# Nanobody substitutions against urease subunit beta

The target is urease subunit beta from the Pseudomonas syringae group.

Target sequence: MVTVHQPIRPGKLPLTVMPTPGEILSPDSDIQLNSGRPTATLRAINTGDRPVQIGSHYHFFEVNKALDFPRETAFGMHLDIPAGTAVRFEPGELREVQLVQFGGTGDIHGFSGLTNGNLHDPACKQTALERARAQHFKGA

Starting nanobody, numbered sequentially rather than by an antibody scheme: QLQLVESGGGLVQAGGSLRLSCTASGSVYYMGWFRQGPGKEREFVAVIDWSSGTPYYVDSVKGRFTISRDNAKNTLYLQMNSLKSEDTAVYYCAAQDRQYYFYRYWGKGTRVTVSS

In silico complex, binder last:
Amino acid sequence: MVTVHQPIRPGKLPLTVMPTPGEILSPDSDIQLNSGRPTATLRAINTGDRPVQIGSHYHFFEVNKALDFPRETAFGMHLDIPAGTAVRFEPGELREVQLVQFGGTGDIHGFSGLTNGNLHDPACKQTALERARAQHFKGA
Amino acid sequence: QLQLVESGGGLVQAGGSLRLSCTASGSVYYMGWFRQGPGKEREFVAVIDWSSGTPYYVDSVKGRFTISRDNAKNTLYLQMNSLKSEDTAVYYCAAQDRQYYFYRYWGKGTRVTVSS
């Protein structure tokens, strides 16, 4: 059975047998080696007037519209932090975060309702971007 | 220890303009402006990524306020145009450093009063 929400599932085969592009082996000890899933680093700022808390497996693309960051880069990704933990943004805080692509089937449903599809489907990504822009999600 | 010194506040009529300045005594990473109106909590106004110059604004000031910086003078600016009575507040300069995600350093504030 394939997950329909929070698509990280135990027992699923990896989406790729080889490291993905952008997952490189480097002599530089500051680069985290990642053999399975694409990662990204981006800066986000809470431009709203209330704190925003984001759990480890929330679809980062769909986080609160007041968070301003390159939102397309976050499509299909969640925070690269221990499961069950969270990052909190107070109003005006600008922080760098590390993201990793969802594992499992890539089915993403719920959250802010922007996606409701599969992260590997280019049409799903395009539709999600159009929804984010129409609803004024910052950085979309 | 980083010190921040604001200037440029004053009394201005609605629709007018003011420019605030804040000089930092040392290196900064993210630096911005907050404000506290009478009887209100301190709120975010604007921040700039010092290295890139990329600005960010709260929605209520976007299009009216411009944040900028001068690297040579180590100085942050806030150009405030089309001022409204609700912009009346004490404006604080604040800075994050690279090791902390919260605004660790604060100036003493400069008062802005917008009269009708």

All structures and binding outcomes here are computed predictions, and none has been measured in an experiment.

## Round 1: Y56K and Y103N

Two binder tyrosines change together. Y56 rests against target I45 and L94, while Y103 lies against target G92 and E93 and hydrogen-bonds to the G92 backbone.

Predicted binding is far weaker than for the starting design, which remains the reference, meaning the best design so far. The variant cannot be placed reliably on the target, and either substitution could be responsible.

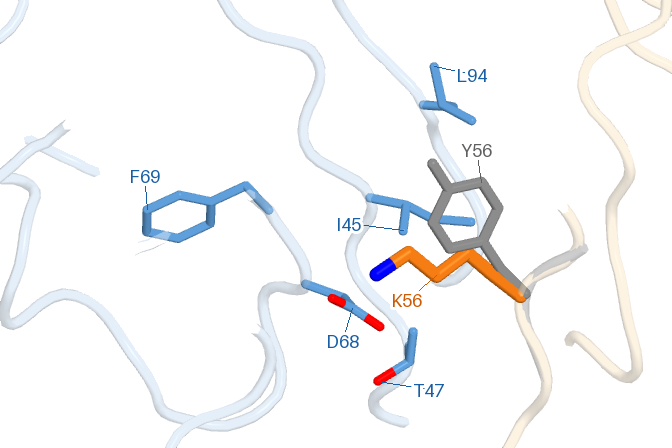
Y56K overlaid on the reference pose, with the old side chain gray, the new one orange, and target I45, T47, D68, F69 and L94 blue. Dashes in these pictures mark polar contacts in a single prediction; the text follows the consensus of the predictions, so the two can differ.

## Round 2: Q96R

Binder Q96, which only grazes target G92, E93 and L94, becomes a longer, positively charged arginine.

The variant underperforms in silico by a wide margin and is dropped. No dependable binding pose emerges, so perhaps these surroundings cannot accommodate the added length or charge.

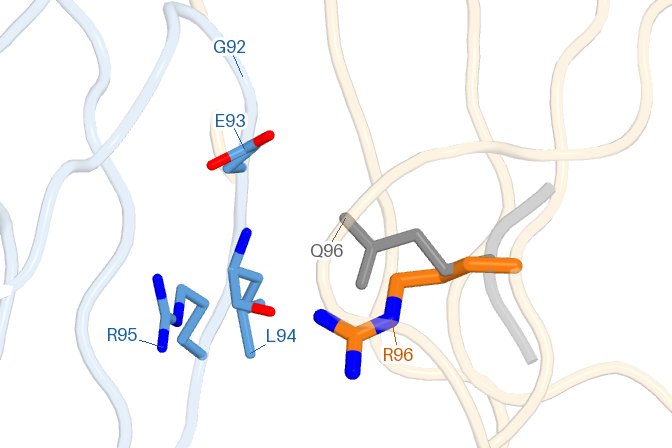
Q96R overlaid on the reference pose, beside target G92, E93, L94 and R95.

## Round 3: D49G

Binder D49 forms a salt bridge with target R43. Glycine removes its side chain entirely.

This design is expected to be a much weaker binder, and the reference stands. Its placement is uncertain, plausibly because the charge pair helps anchor the nanobody, although glycine may also loosen the backbone.

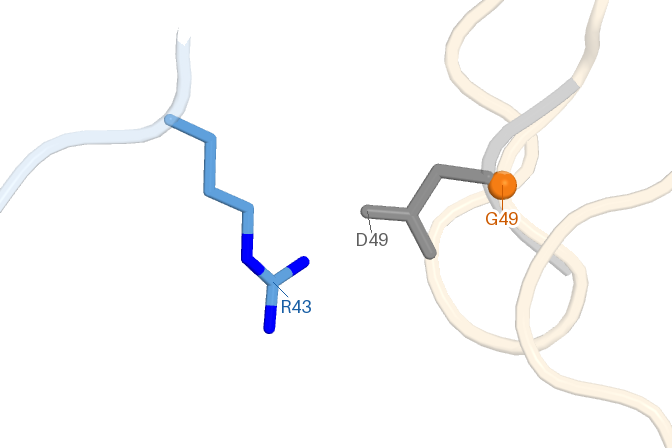
D49G overlaid on the reference pose, beside target R43.

## Round 4: Y101S

Binder Y101, which lies against target E93 and R95, becomes a small, polar serine.

Predicted binding is weaker, so tyrosine stays. The complex has no well-defined arrangement. Serine keeps a hydroxyl but is probably too short to cover those long target side chains.

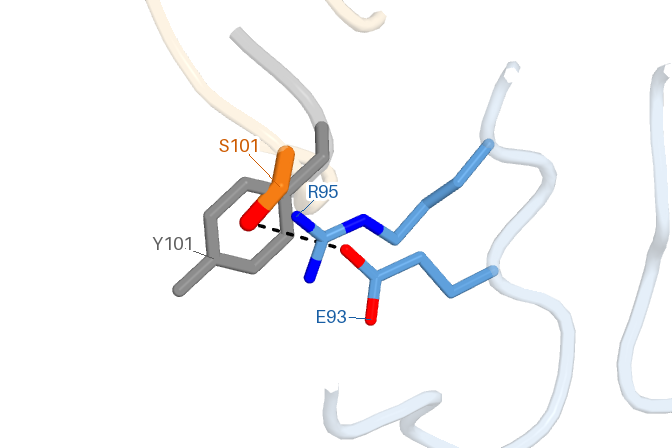
Y101S with target E93 and R95.

## Round 5: Y101R

Arginine now replaces the same binder tyrosine beside target E93 and R95.

The variant performs about equally in silico, leaving the reference unchanged. R101 contacts target R95, bringing like charges close. Binder F102 gains contact with target E90 and E93, while binder Y103 loses its packing against target G92. These gains and costs may roughly cancel.

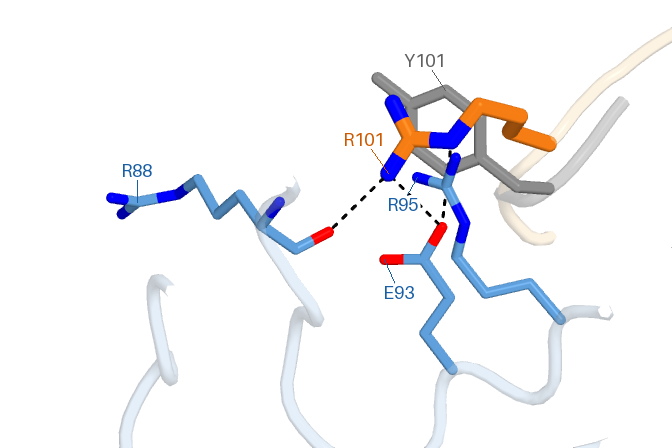
Y101R with target R88, E93 and R95.

## Round 6: Y56K

Binder Y56, the ring covering target I45 and L94, becomes lysine with no accompanying change.

The variant is predicted to bind far more weakly and is set aside. It has no reliable pose, so this half of the round 1 pair is damaging by itself. A flexible, charged side chain is probably a poor cover for two hydrophobic residues.

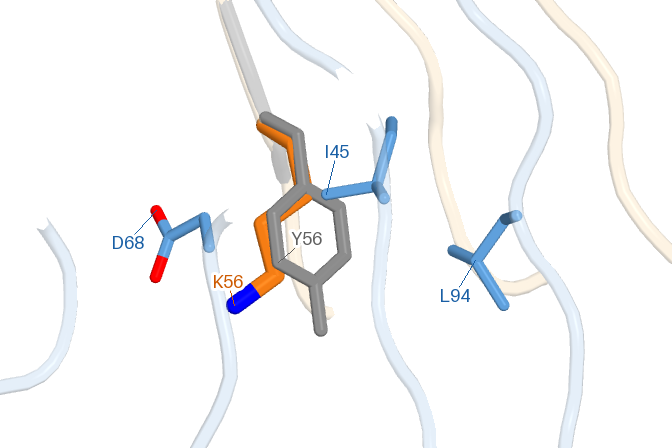
Y56K overlaid on the reference pose, near target I45, D68 and L94.

## Round 7: Y29N

Binder Y29, which has no consistent contact with the target, becomes the smaller asparagine.

The variant outperforms the starting design in silico and becomes the reference. N29 makes no lasting contact either, so the contacts do not explain the gain.

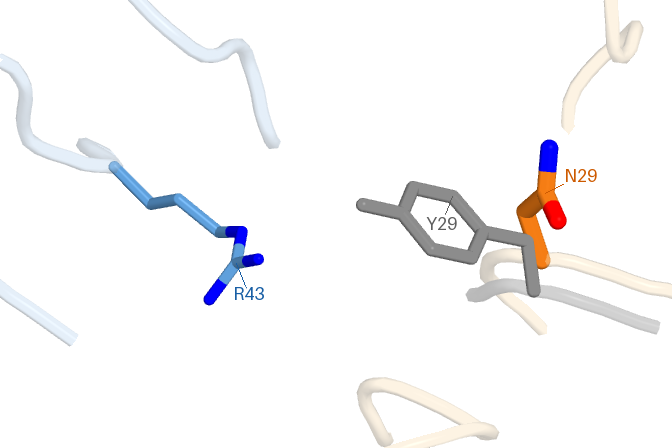
Y29N with target R43.

## Round 8: Y101W

In the new reference, binder Y101 leans on target R95. Tryptophan puts a larger ring system there.

Predicted binding is weaker, and the substitution is not kept. W101 touches both target E93 and R95, but wider contact need not mean a better fit, and the bulkier ring may sit less comfortably.

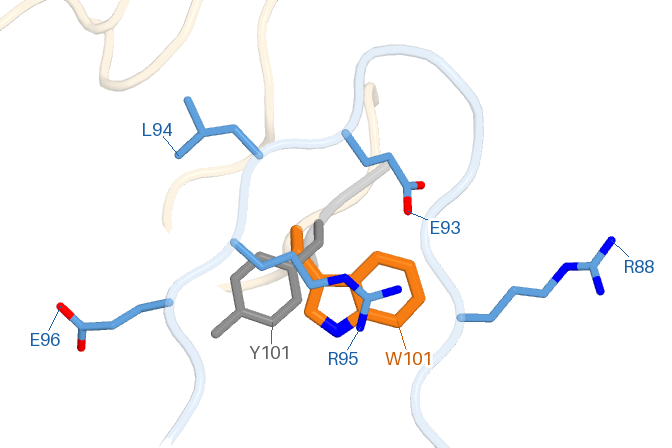
Y101W with target R88, E93, L94, R95 and E96.

## Round 9: Q96R

Arginine again replaces binder Q96, this time with N29 present. The glutamine still only brushes target G92, E93 and L94.

The design is expected to be a far weaker binder, so the reference holds. As in round 2, its position is unresolved, suggesting that N29 does little to accommodate the arginine.

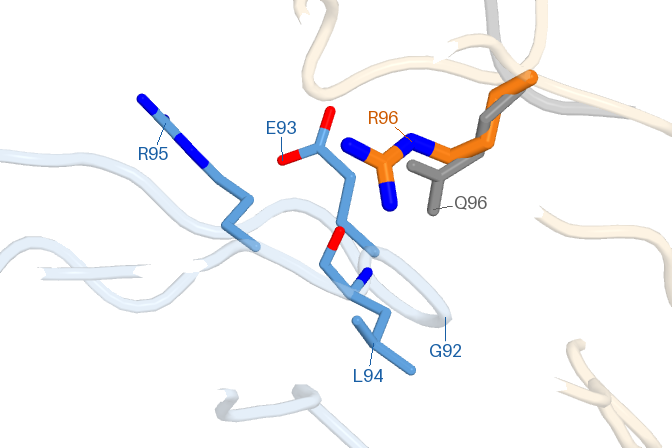
Q96R overlaid on the reference pose, with target G92, E93, L94 and R95.

## Round 10: Y30L and Q96R

Binder Y30, which hydrogen-bonds to target R43 and rests on target L94, becomes leucine. Alongside it, binder Q96, in light contact with target G92, E93 and L94, becomes arginine.

The pair is predicted to bind far more tightly, and both substitutions join N29 in the new reference. L30 gives up the hydrogen bond but keeps the contact with target L94, and R96 hydrogen-bonds to that residue's backbone. Binder V47 loses its packing against target I45.

Only Y30L separates this variant from round 9, so leucine matters greatly when R96 is present, perhaps by leaving it room to reach the backbone. What leucine would do without R96 is untested.

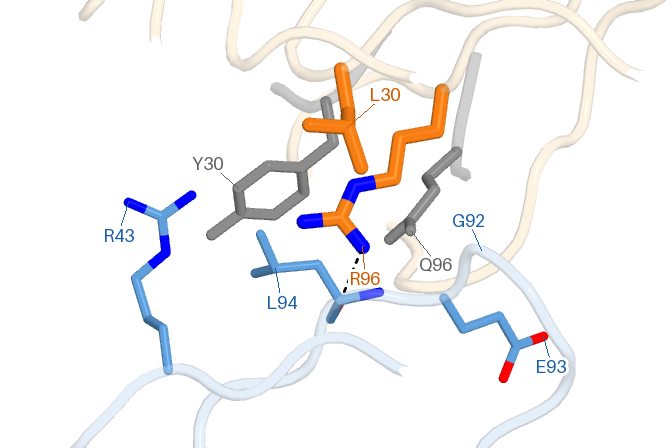
Y30L and Q96R with target R43, G92, E93 and L94.

## Round 11: D49W

Binder D49, still salt-bridged to target R43, becomes a bulky, neutral tryptophan.

The variant underperforms heavily in silico and is discarded. No trustworthy pose is found. Since both tiny glycine and large tryptophan fare poorly, the missing negative charge is the likely common cause.

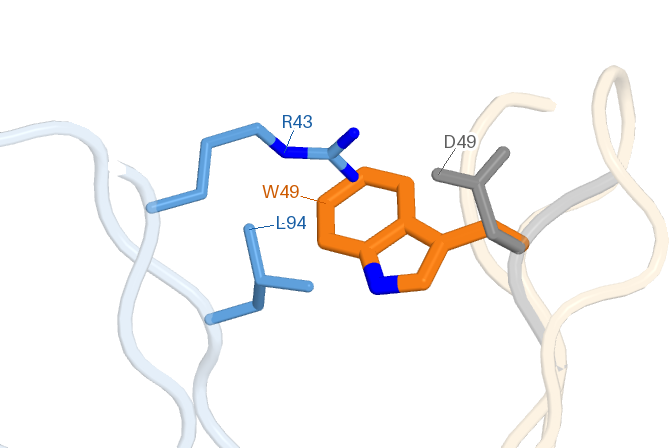
D49W overlaid on the reference pose, near target R43 and L94.

## Round 12: N29Y

Binder N29, which has no stable partner on the target, returns to tyrosine.

Predicted binding is stronger, making this the reference. Y29 now hydrogen-bonds to target R43, which it does not do in the starting design. It may be taking over the role vacated by binder Y30, which would explain why tyrosine is favored here but not in round 7.

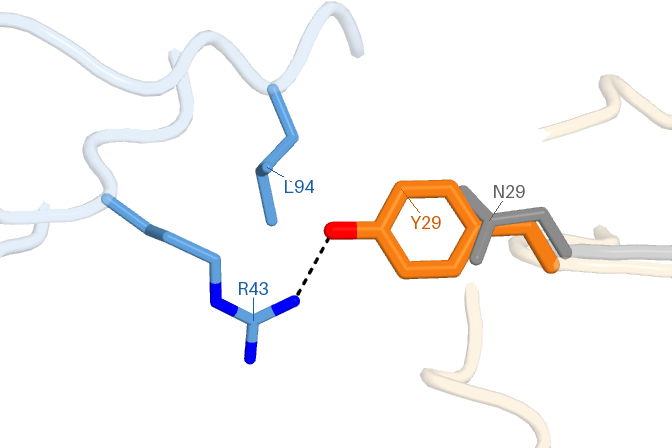
N29Y with target R43 and L94.

## Round 13: Y101R

Binder Y101, lying against target E93 and R95, becomes arginine in the updated reference.

The variant is predicted to bind more weakly and is not retained. R101 again sits close to the like charge of target R95, and binder F102 again picks up target E90 and E93. The extra positive charge of binder R96 might make this trade less favorable than in round 5.

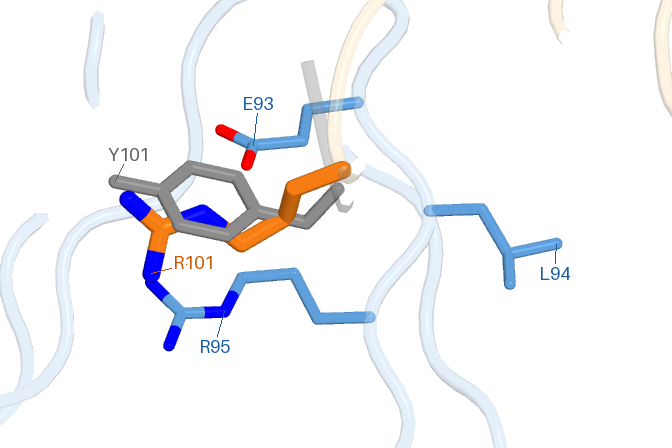
Y101R with target E93, L94 and R95.

## Round 14: Y103N

Binder Y103 covers target G92 and hydrogen-bonds to its backbone. Here asparagine replaces it as the sole change.

Predicted binding is much weaker, so the reference stays. The nanobody has no clear placement. Asparagine can form hydrogen bonds, but probably lacks the reach and flat surface that let tyrosine lie over a glycine.

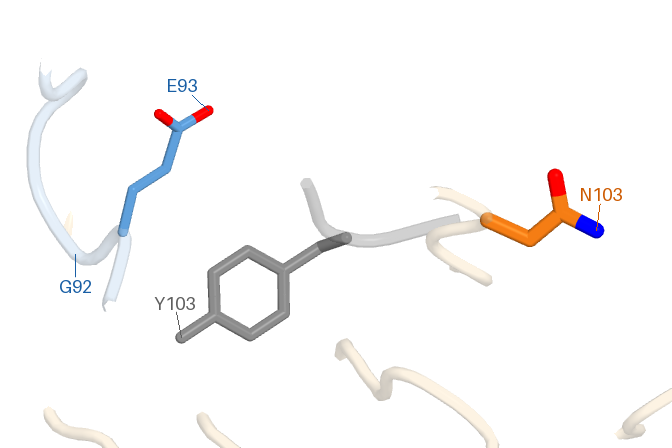
Y103N overlaid on the reference pose, beside target G92 and E93.

## Round 15: V47N

Binder V47, in marginal contact with target I45 and G92, becomes polar asparagine.

This design is expected to be a far weaker binder, and valine is retained. No reliable complex emerges. Such light contacts hardly explain the loss, though valine may support the nanobody's own strand and the interface side chains nearby.

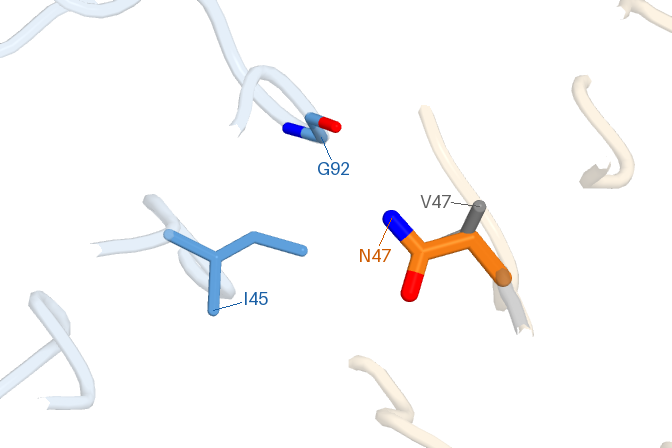
V47N overlaid on the reference pose, near target I45 and G92.

## Round 16: L30Y and Y103N

Binder L30, which touches target L94, returns to tyrosine. Binder Y103, which covers and hydrogen-bonds to target G92, becomes asparagine.

The pair greatly underperforms the reference in silico and is dropped. The pose shifts, with Y30 still against target L94 but N103 lacking a steady partner. Binder Y29, F34 and F44 gain packing against target R43, G92 and I45, respectively. Meanwhile, binder R96 loses its backbone hydrogen bond, binder Y56 leaves target T47, and binder Y101 leaves target E93. Either substitution could contribute, since N103 alone and Y30 alongside R96 both fare poorly in earlier rounds.

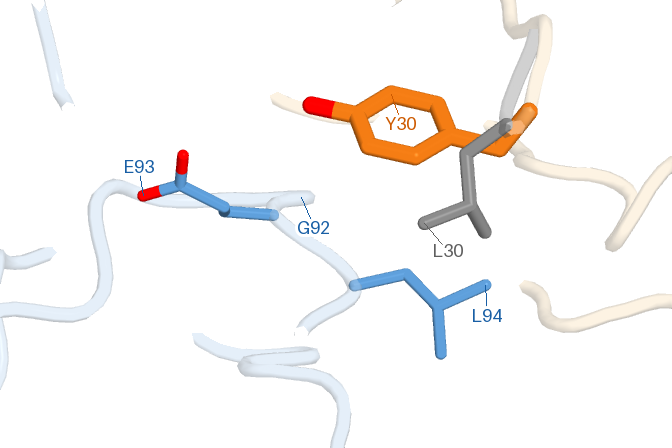
L30Y with the reference binder overlaid on the new pose, near target G92, E93 and L94.

## Round 17: Y103D

Aspartate replaces binder Y103, the ring that lies over target G92 and bonds to its backbone.

The variant is predicted to bind much more weakly, leaving the reference in place. Its pose is uncertain. Like asparagine, aspartate is probably too short, and its charge may also be unwelcome near target E93.

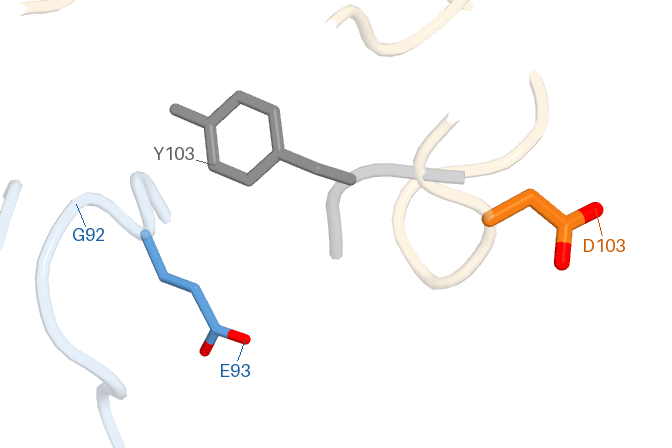
Y103D overlaid on the reference pose, beside target G92 and E93.

## Round 18: Y101H

Binder Y101, in contact with target E93 and R95, becomes histidine, a smaller aromatic residue.

Predicted binding is essentially unchanged, and the reference keeps tyrosine. H101 retains only the contact with target R95, suggesting that a modest ring there is sufficient.

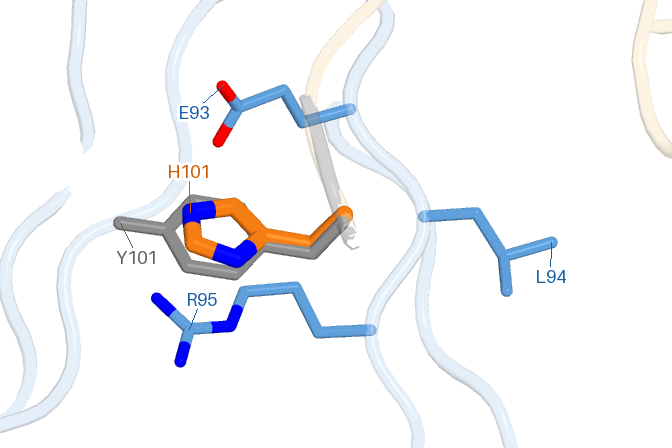
Y101H with target E93, L94 and R95.

## The final design and what this target wants

The best design overall is the reference from round 12: QLQLVESGGGLVQAGGSLRLSCTASGSVYLMGWFRQGPGKEREFVAVIDWSSGTPYYVDSVKGRFTISRDNAKNTLYLQMNSLKSEDTAVYYCAARDRQYYFYRYWGKGTRVTVSS

It differs from the start by Y30L and Q96R, has a confidently modelled interface, and is predicted to bind far more tightly.

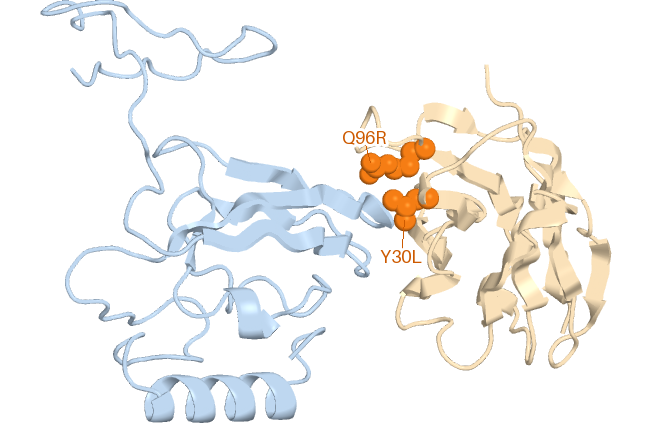
The whole final complex, with the target pale blue, the binder pale orange, and the changed side chains L30 and R96 as orange spheres.

The predictions favor a binder that hydrogen-bonds to the target backbone at G92 and L94. Tyrosine at binder position 103 serves the first, and arginine at 96 serves the second when paired with leucine at 30. Target R43 is best met by aspartate at 49 and, in this setting, tyrosine at 29. Binder Y56 supplies an aromatic cover for target I45 and T47, while tyrosine or histidine at 101 suits target R95.

Binder F44 also rests against target T47, P91 and G92, and binder D59 forms a salt bridge with target K138, though neither position is varied.

The predictions argue against removing the charge at binder position 49, placing lysine at 56 or asparagine at 47, and shortening 103 to a small polar residue. Serine and tryptophan are disfavored at 101, where arginine is at best neutral. They also discourage combining binder R96 with Y30, so positions 29, 30 and 96 are best judged together.